The target was a YjcQ family protein from Eubacteriales, possibly a single domain of it.

Target sequence: MFKSTKEFDSAMKDILVQIRDGIAVNSLSSSIDEGDFNAALAECVDRRYLSGLSYQRTMDGKPHFSLTDVRVTYSGLTFIESH

Starting minibinder sequence: SPAAEAEALAKGMAVILEIIPFVAEEAAKALRGVPDKKEREAEAKKILENNATQYSNSLMKEKEKEGGMPFEKKADLYAYLMTKMRAILAELLA

Modelled complex:
């Protein structure tokens, strides 16, 4: 669980930077807990920082992601620049 | 217990069955914008293979921690996902 909004923003920025730089979502590296990573990824989708990626929560409550053509959006780039 | 194990397997299968149509539906949305049949087929293959790889890896990893995986081998889960997702996608694009 993230301890601060700064920690959460940092996780989102790290995800967006890697995708911008051409790293496939399946190959993203992270030092944080898998649940926290998935929460940050889902938030990037909810905030529309990413396109070509969607998720749904299955009956177990976990987000499961569908990838079609994942790209960082203009607002995602703005987020990277301002955080 | 056998009852708890059976419930876990049923829940694991239910999650897999929820994922399959979701992936196929999202793929169909992306592919409807691709008019060339050869390009559409190539893109469909790419989308489904990427998602089947992701899910076979992630769900088998969850099995090691939580149990409840109805497939013993990752390859069997992958093949099941590909078969079912491909069938639904074909119907959605028909």
């Amino acid at each position: 669980m993230f301890k601060s909004t700064k920690e959460f923003d940092s996780a989102m920025k790290d995800i967006l930077v890697q995708i911008r730089d051409g790293i496939a979502v399946n190959s993203l590296s992270s030092s944080i807990d898998e649940g926290d990573f998935n929460a940050a990824l889902a938030e990037c989708v909810d905030r529309r920082y990413l396109s070509g990626l969607s998720y749904q929560r299955t009956m177990d409550g976990k987000p499961h992601f569908s990838l079609t053509d994942v790209r960082v959006t203009y607002s995602g780039l703005t987020f990277i620049e301002s955080h | 217990s056998p009852a708890a194990e059976a419930e876990a397997l049923a829940k694991g299968m239910a999650v897999i069955l929820e994922i399959i149509p979701f992936v196929a539906e999202e793929a169909a949305k992306a592919l409807r914008g691709v008019p060339d049949k050869k390009e559409r087929e190539a893109e469909a293959k790419k989308i489904l293979e990427n998602n089947a790889t992701q899910y076979s890896n992630s769900l088998m990893k969850e099995k090691e921690k939580e149990g409840g995986m109805p497939f013993e081998k990752k390859a069997d889960l992958y093949a099941y996902l590909m078969t079912k997702m491909r069938a639904i996608l074909a119907e959605l694009l028909a």

Every structure and every change in binding described here was computed from predicted interfaces, and none was measured.

The first design carried A30Y, in the binder's first helix, and was predicted to improve binding. Alanine had reached only the target's T68, whereas tyrosine lay against both T68 and D69. The larger ring probably helped by covering more of this loop. A30Y was kept in the working design.

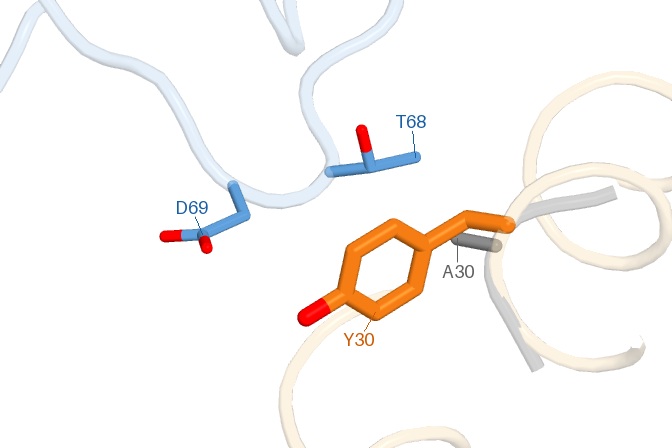
A30Y beside the target's T68 and D69, with the old side chain in gray, the new one in orange and target residues in blue. These views use one predicted model apiece and draw its polar contacts as dashes; the description keeps to bonds found in a majority of the models.

E18H, in the same helix, was expected to hurt badly. The glutamate had rested against the target's T58 and M59 and hydrogen-bonded to the backbone of M59, while its own backbone bonded to Q56. Histidine gave no reliable binding pose, so its contacts could not be read, but a rigid, mostly neutral ring may be a poor substitute for a flexible carboxylate. E18 stayed.

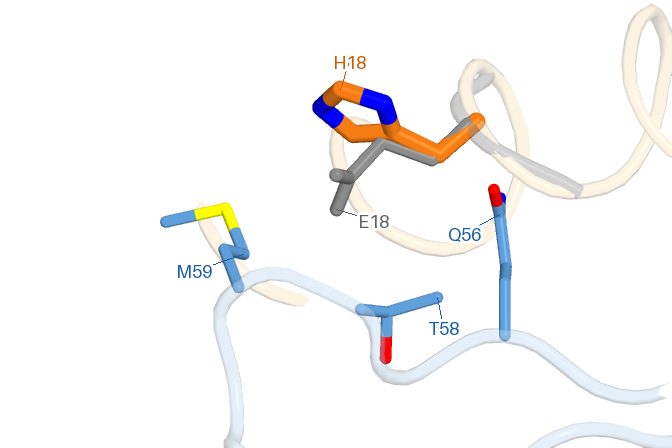
E18H laid onto the earlier design's pose, with the target's Q56, T58 and M59.

Together, K11G, A14D and E26Q in the first helix were predicted to impair binding. Binder positions 11 and 14 had only grazed the target's M59 and now made no lasting contact. Q26 kept the glutamate's hydrogen bond to the target's S54 and its packing against S54 and S66. These small differences explained little, though glycine can weaken a helix. None of the mutations was kept.

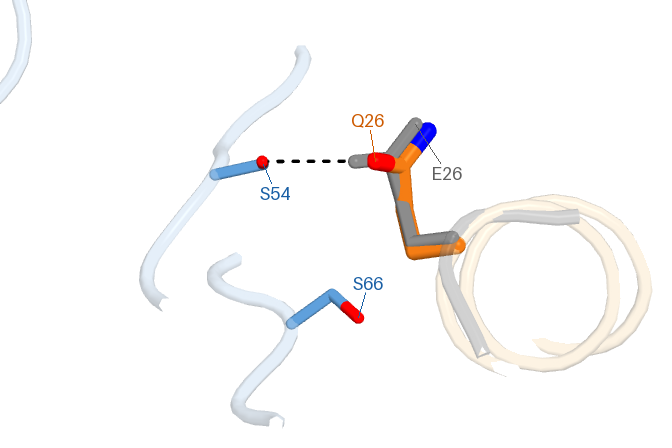
E26Q with the target's S54 and S66.

A27M was also expected to hurt. Alanine and methionine alike only brushed the target's T68, and the binder's V23 gained a contact with S66. The contacts offered no reason for the decline, and the alanine was retained.

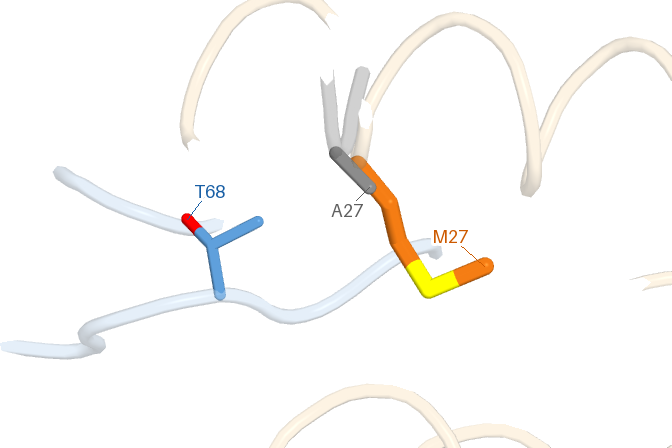
A27M next to the target's T68.

The next design combined E26D in the first helix with Y55H and E62D in the second, and was predicted to improve binding greatly. The shorter D26 hydrogen-bonded to both S54 and S66 of the target, where glutamate had bonded only to S54. H55 preserved the tyrosine's contact with the target's H64 and its hydrogen bond to the backbone of F65, and also leaned on F65. D62 kept the salt bridge to the target's K62 and no longer sat near the like charge of D60, though it came close to that of E34.

A carboxylate held between two serine hydroxyls was a plausible source of the gain, but no mutation could be credited alone. All three entered the working design.

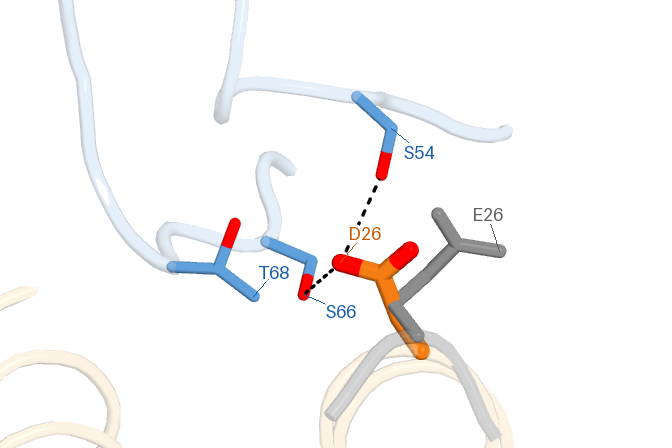
E26D with the target's S54, S66 and T68.

Q54F, in the second helix, was expected to help. Glutamine had touched the target's N26 and L67. Phenylalanine settled against V25, F65 and L67, and its backbone hydrogen-bonded to N26. Nearby, the binder's T53 met N26 and its K65 formed a salt bridge with the target's D33. The ring likely suited this hydrophobic patch better than a polar amide did, and Q54F was carried forward.

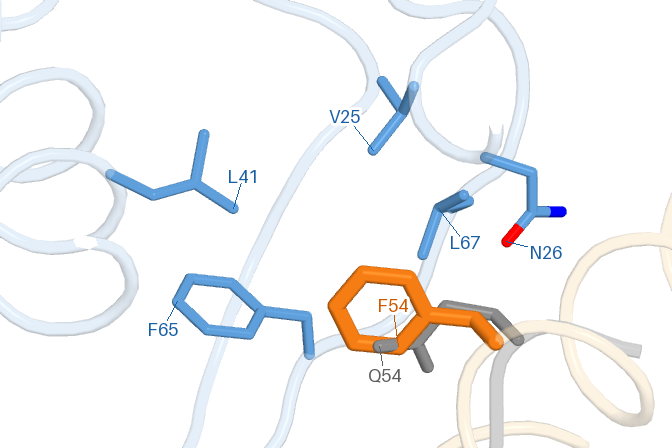
Q54F among the target's V25, N26, L41, F65 and L67.

With F22Y, in the first helix, predicted binding was essentially unchanged. Both rings lay across the target's S54, Y55, Q56 and S66. Tyrosine added hydrogen bonds to S54 and the backbone of Y55, but the binder's D26 lost its own bond to S54, so the gains and losses may have cancelled. The working design kept F22.

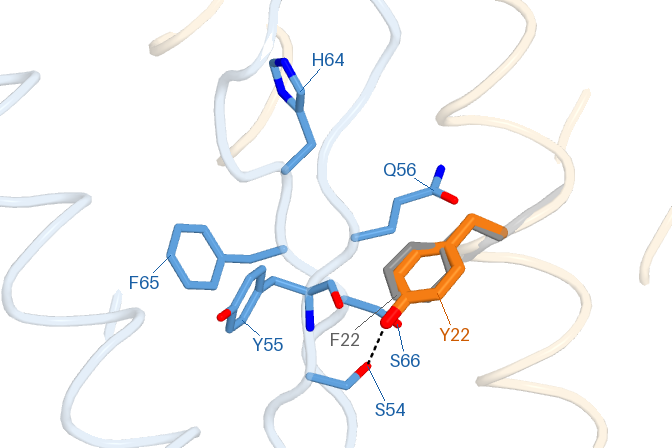
F22Y with the target's S54, Y55, Q56, H64, F65 and S66.

A design with D26Y, F54I and K61W was predicted to impair binding severely. Y26 spread over the target's G52 to S54 and S66 to T68 and bonded to the backbone of L53, but gave up the aspartate's hydrogen bonds to both serines. I54 touched N26 and L67 but no longer V25 or F65. W61 hydrogen-bonded to the target's E34, which lysine had scarcely reached. The wider contact at position 26 evidently did not offset the losses, although their shares could not be separated. The set was dropped.

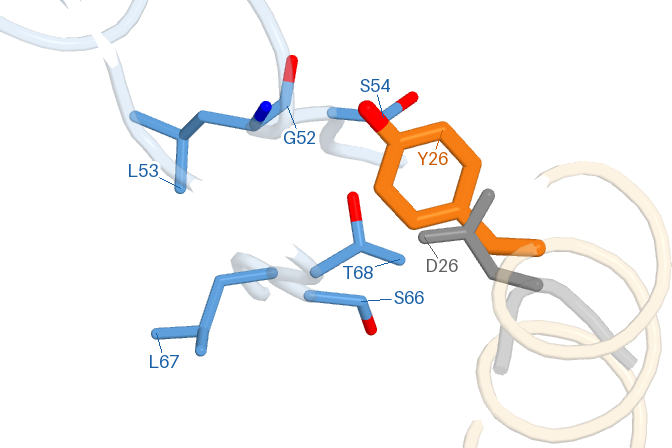
D26Y with the target's G52, L53, S54, S66, L67 and T68.

F22E was expected to hurt. Of the surface that phenylalanine had covered, glutamate touched only the target's Q56. The binder's E18 also lost its backbone bond to Q56 and its packing on M59. This suggested that the ring both covered the target's strands and steadied the contacts one helical turn away, and F22 was retained.

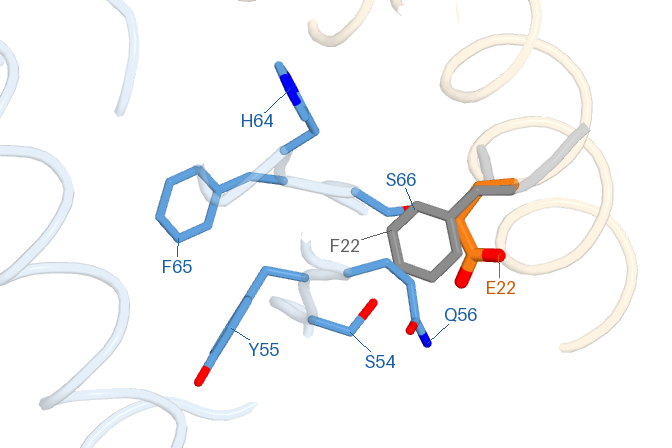
F22E with the target's S54, Y55, Q56, H64, F65 and S66.

The prediction for F54E was impaired binding. Glutamate stayed against the target's L67 but lost V25, F65 and the backbone bond to N26, while the binder's K65 switched its salt bridge from D33 to E34. A charged group was probably a poor match for this nonpolar patch, and the mutation was not adopted.

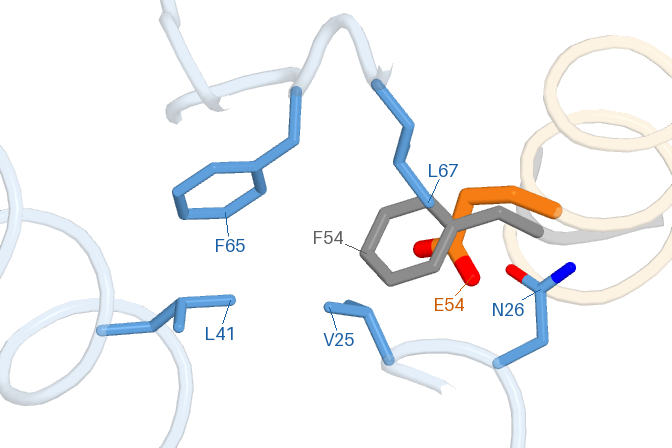
F54E among the target's V25, N26, L41, F65 and L67.

F22Q, F54Y and K65N, made together, were expected to hurt. Q22 still touched the target's Q56 and S66 and bonded to the backbone of H64, but lost S54 and Y55. Y54 reproduced the phenylalanine's contacts, while N65 gave up the salt bridge to the target's D33. The losses at positions 22 and 65 seemed the likelier causes, though tyrosine at 54 was not tested alone. None was carried forward.

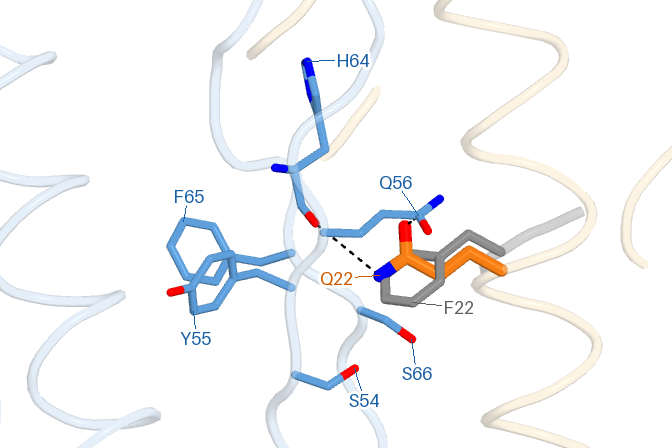
F22Q with the target's S54, Y55, Q56, H64, F65 and S66.

Combining F22L, A27V and N50D was predicted to impair binding. Leucine reached only the target's Q56, V27 just skimmed L67 and T68, and D50 kept the asparagine's backbone bond to N26. The binder's V15 also lost touch with T58 and H64, and E18 lost its bond to Q56. Although the mutations were not separated, the contacts hinted that a hydrophobic side chain without a broad ring was not enough at position 22. The working design stayed as it was.

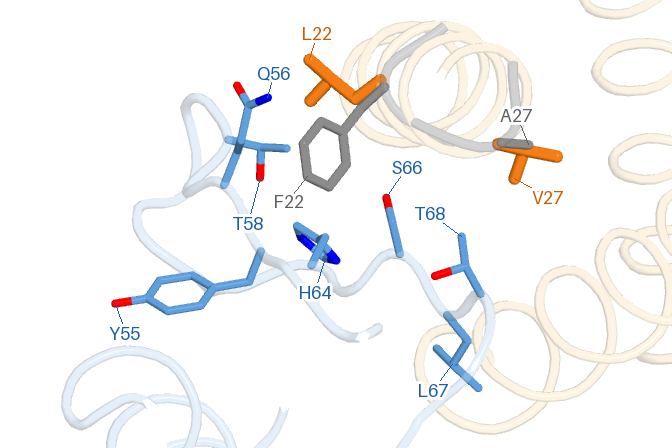
F22L and A27V with the target's Y55, Q56, T58, H64, S66, L67 and T68.

F54D was expected to hurt as well. Aspartate touched and hydrogen-bonded to the target's N26 but left V25, F65 and L67 altogether, and the binder's N50 and T53 lost their contacts with N26. A polar bond apparently could not replace the hydrophobic packing, so F54 remained.

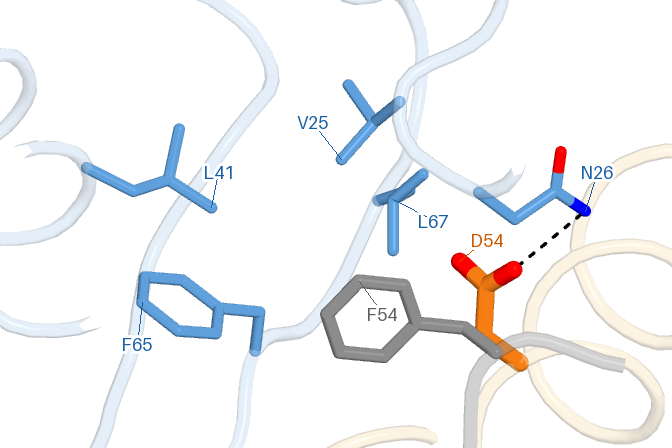
F54D among the target's V25, N26, L41, F65 and L67.

Changing the first helix by F22T was predicted to impair binding. Threonine hydrogen-bonded to the target's Q56 but provided none of the ring's packing. The binder's E18 lost its bonds to Q56 and M59, and V15 parted from D60. As with the other nonaromatic residues here, contacts further along the helix seemed to loosen, and the mutation was set aside.

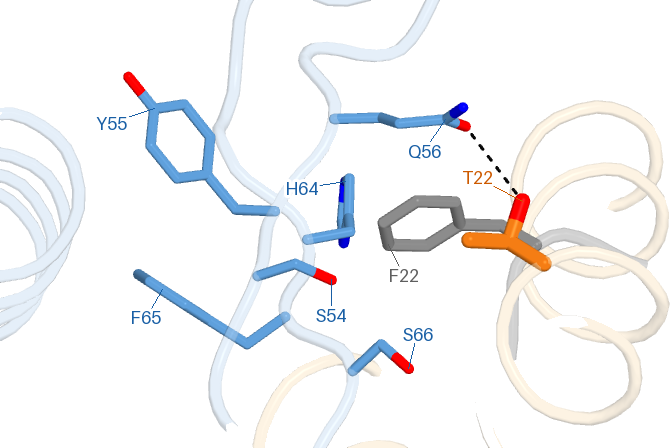
F22T with the target's S54, Y55, Q56, H64, F65 and S66.

A design carrying V15L, E18Q and F54S was expected to hurt. L15 kept the target's T58 and H64 but lost D60. Q18 kept Q56 and T58 but neither touched nor bonded to M59. S54 of the binder hydrogen-bonded to the target's N26 and left the hydrophobic patch uncovered. Any of these losses could have contributed, and none of the mutations was kept.

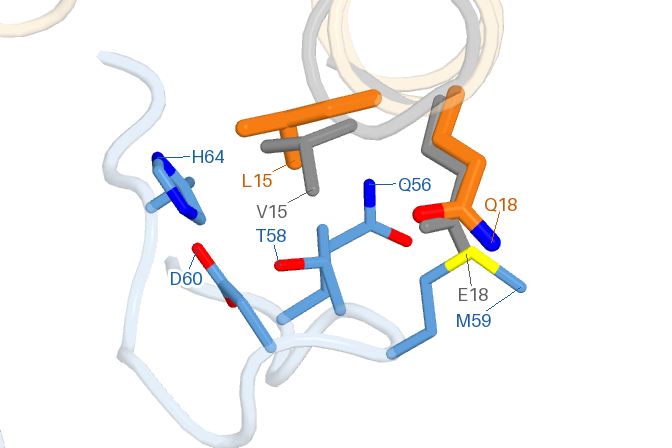
E18Q and V15L with the target's Q56, T58, M59, D60 and H64.

D62Q, in the second helix, was predicted to leave binding about the same. The aspartate's salt bridge to the target's K62 gave way to glancing contacts with K62 and H64. That bridge thus appeared dispensable, perhaps because the binder's E66 paired with the same lysine. D62 was retained.

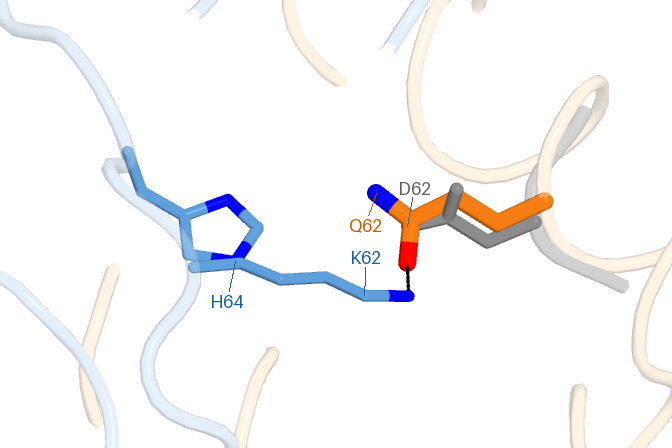
D62Q with the target's K62 and H64.

The best design overall carried E26D, A30Y, Q54F, Y55H and E62D. It was predicted to bind far better than the starting design, with a confidently modelled interface.

Final sequence: SPAAEAEALAKGMAVILEIIPFVAEDAAKYLRGVPDKKEREAEAKKILENNATFHSNSLMKDKEKEGGMPFEKKADLYAYLMTKMRAILAELLA

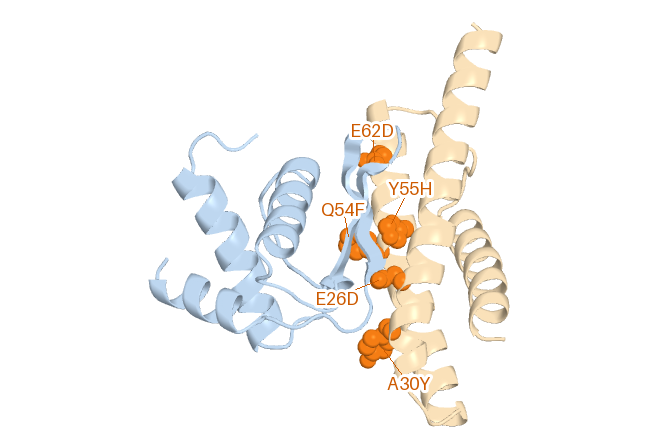
The whole final complex, with the target in pale blue, the binder in pale orange and the side chains that differ from the start as orange spheres.

The predictions favored a binder that placed aromatic rings on two parts of this target. At binder position 22, phenylalanine or tyrosine covered the strand residues S54, Y55, Q56 and S66. At position 54, phenylalanine covered the hydrophobic patch of V25, F65 and L67. Every design that replaced either ring with a nonaromatic side chain was predicted to bind less well, even when it gained a hydrogen bond.

Around these rings, the predictions favored glutamate at binder position 18 to meet the target's M59 backbone, and tyrosine at 30 to cover T68 and D69. Aspartate at 26, bonding to the target's S54 and S66, and histidine at 55, beside H64 and F65, belonged to the largest predicted gain, though neither was tested alone. Position 62 tolerated the loss of its charge. The choices to avoid were histidine at 18, methionine at 27, small or acidic residues in place of the rings at 22 and 54 and, less certainly, a bulky ring at 26.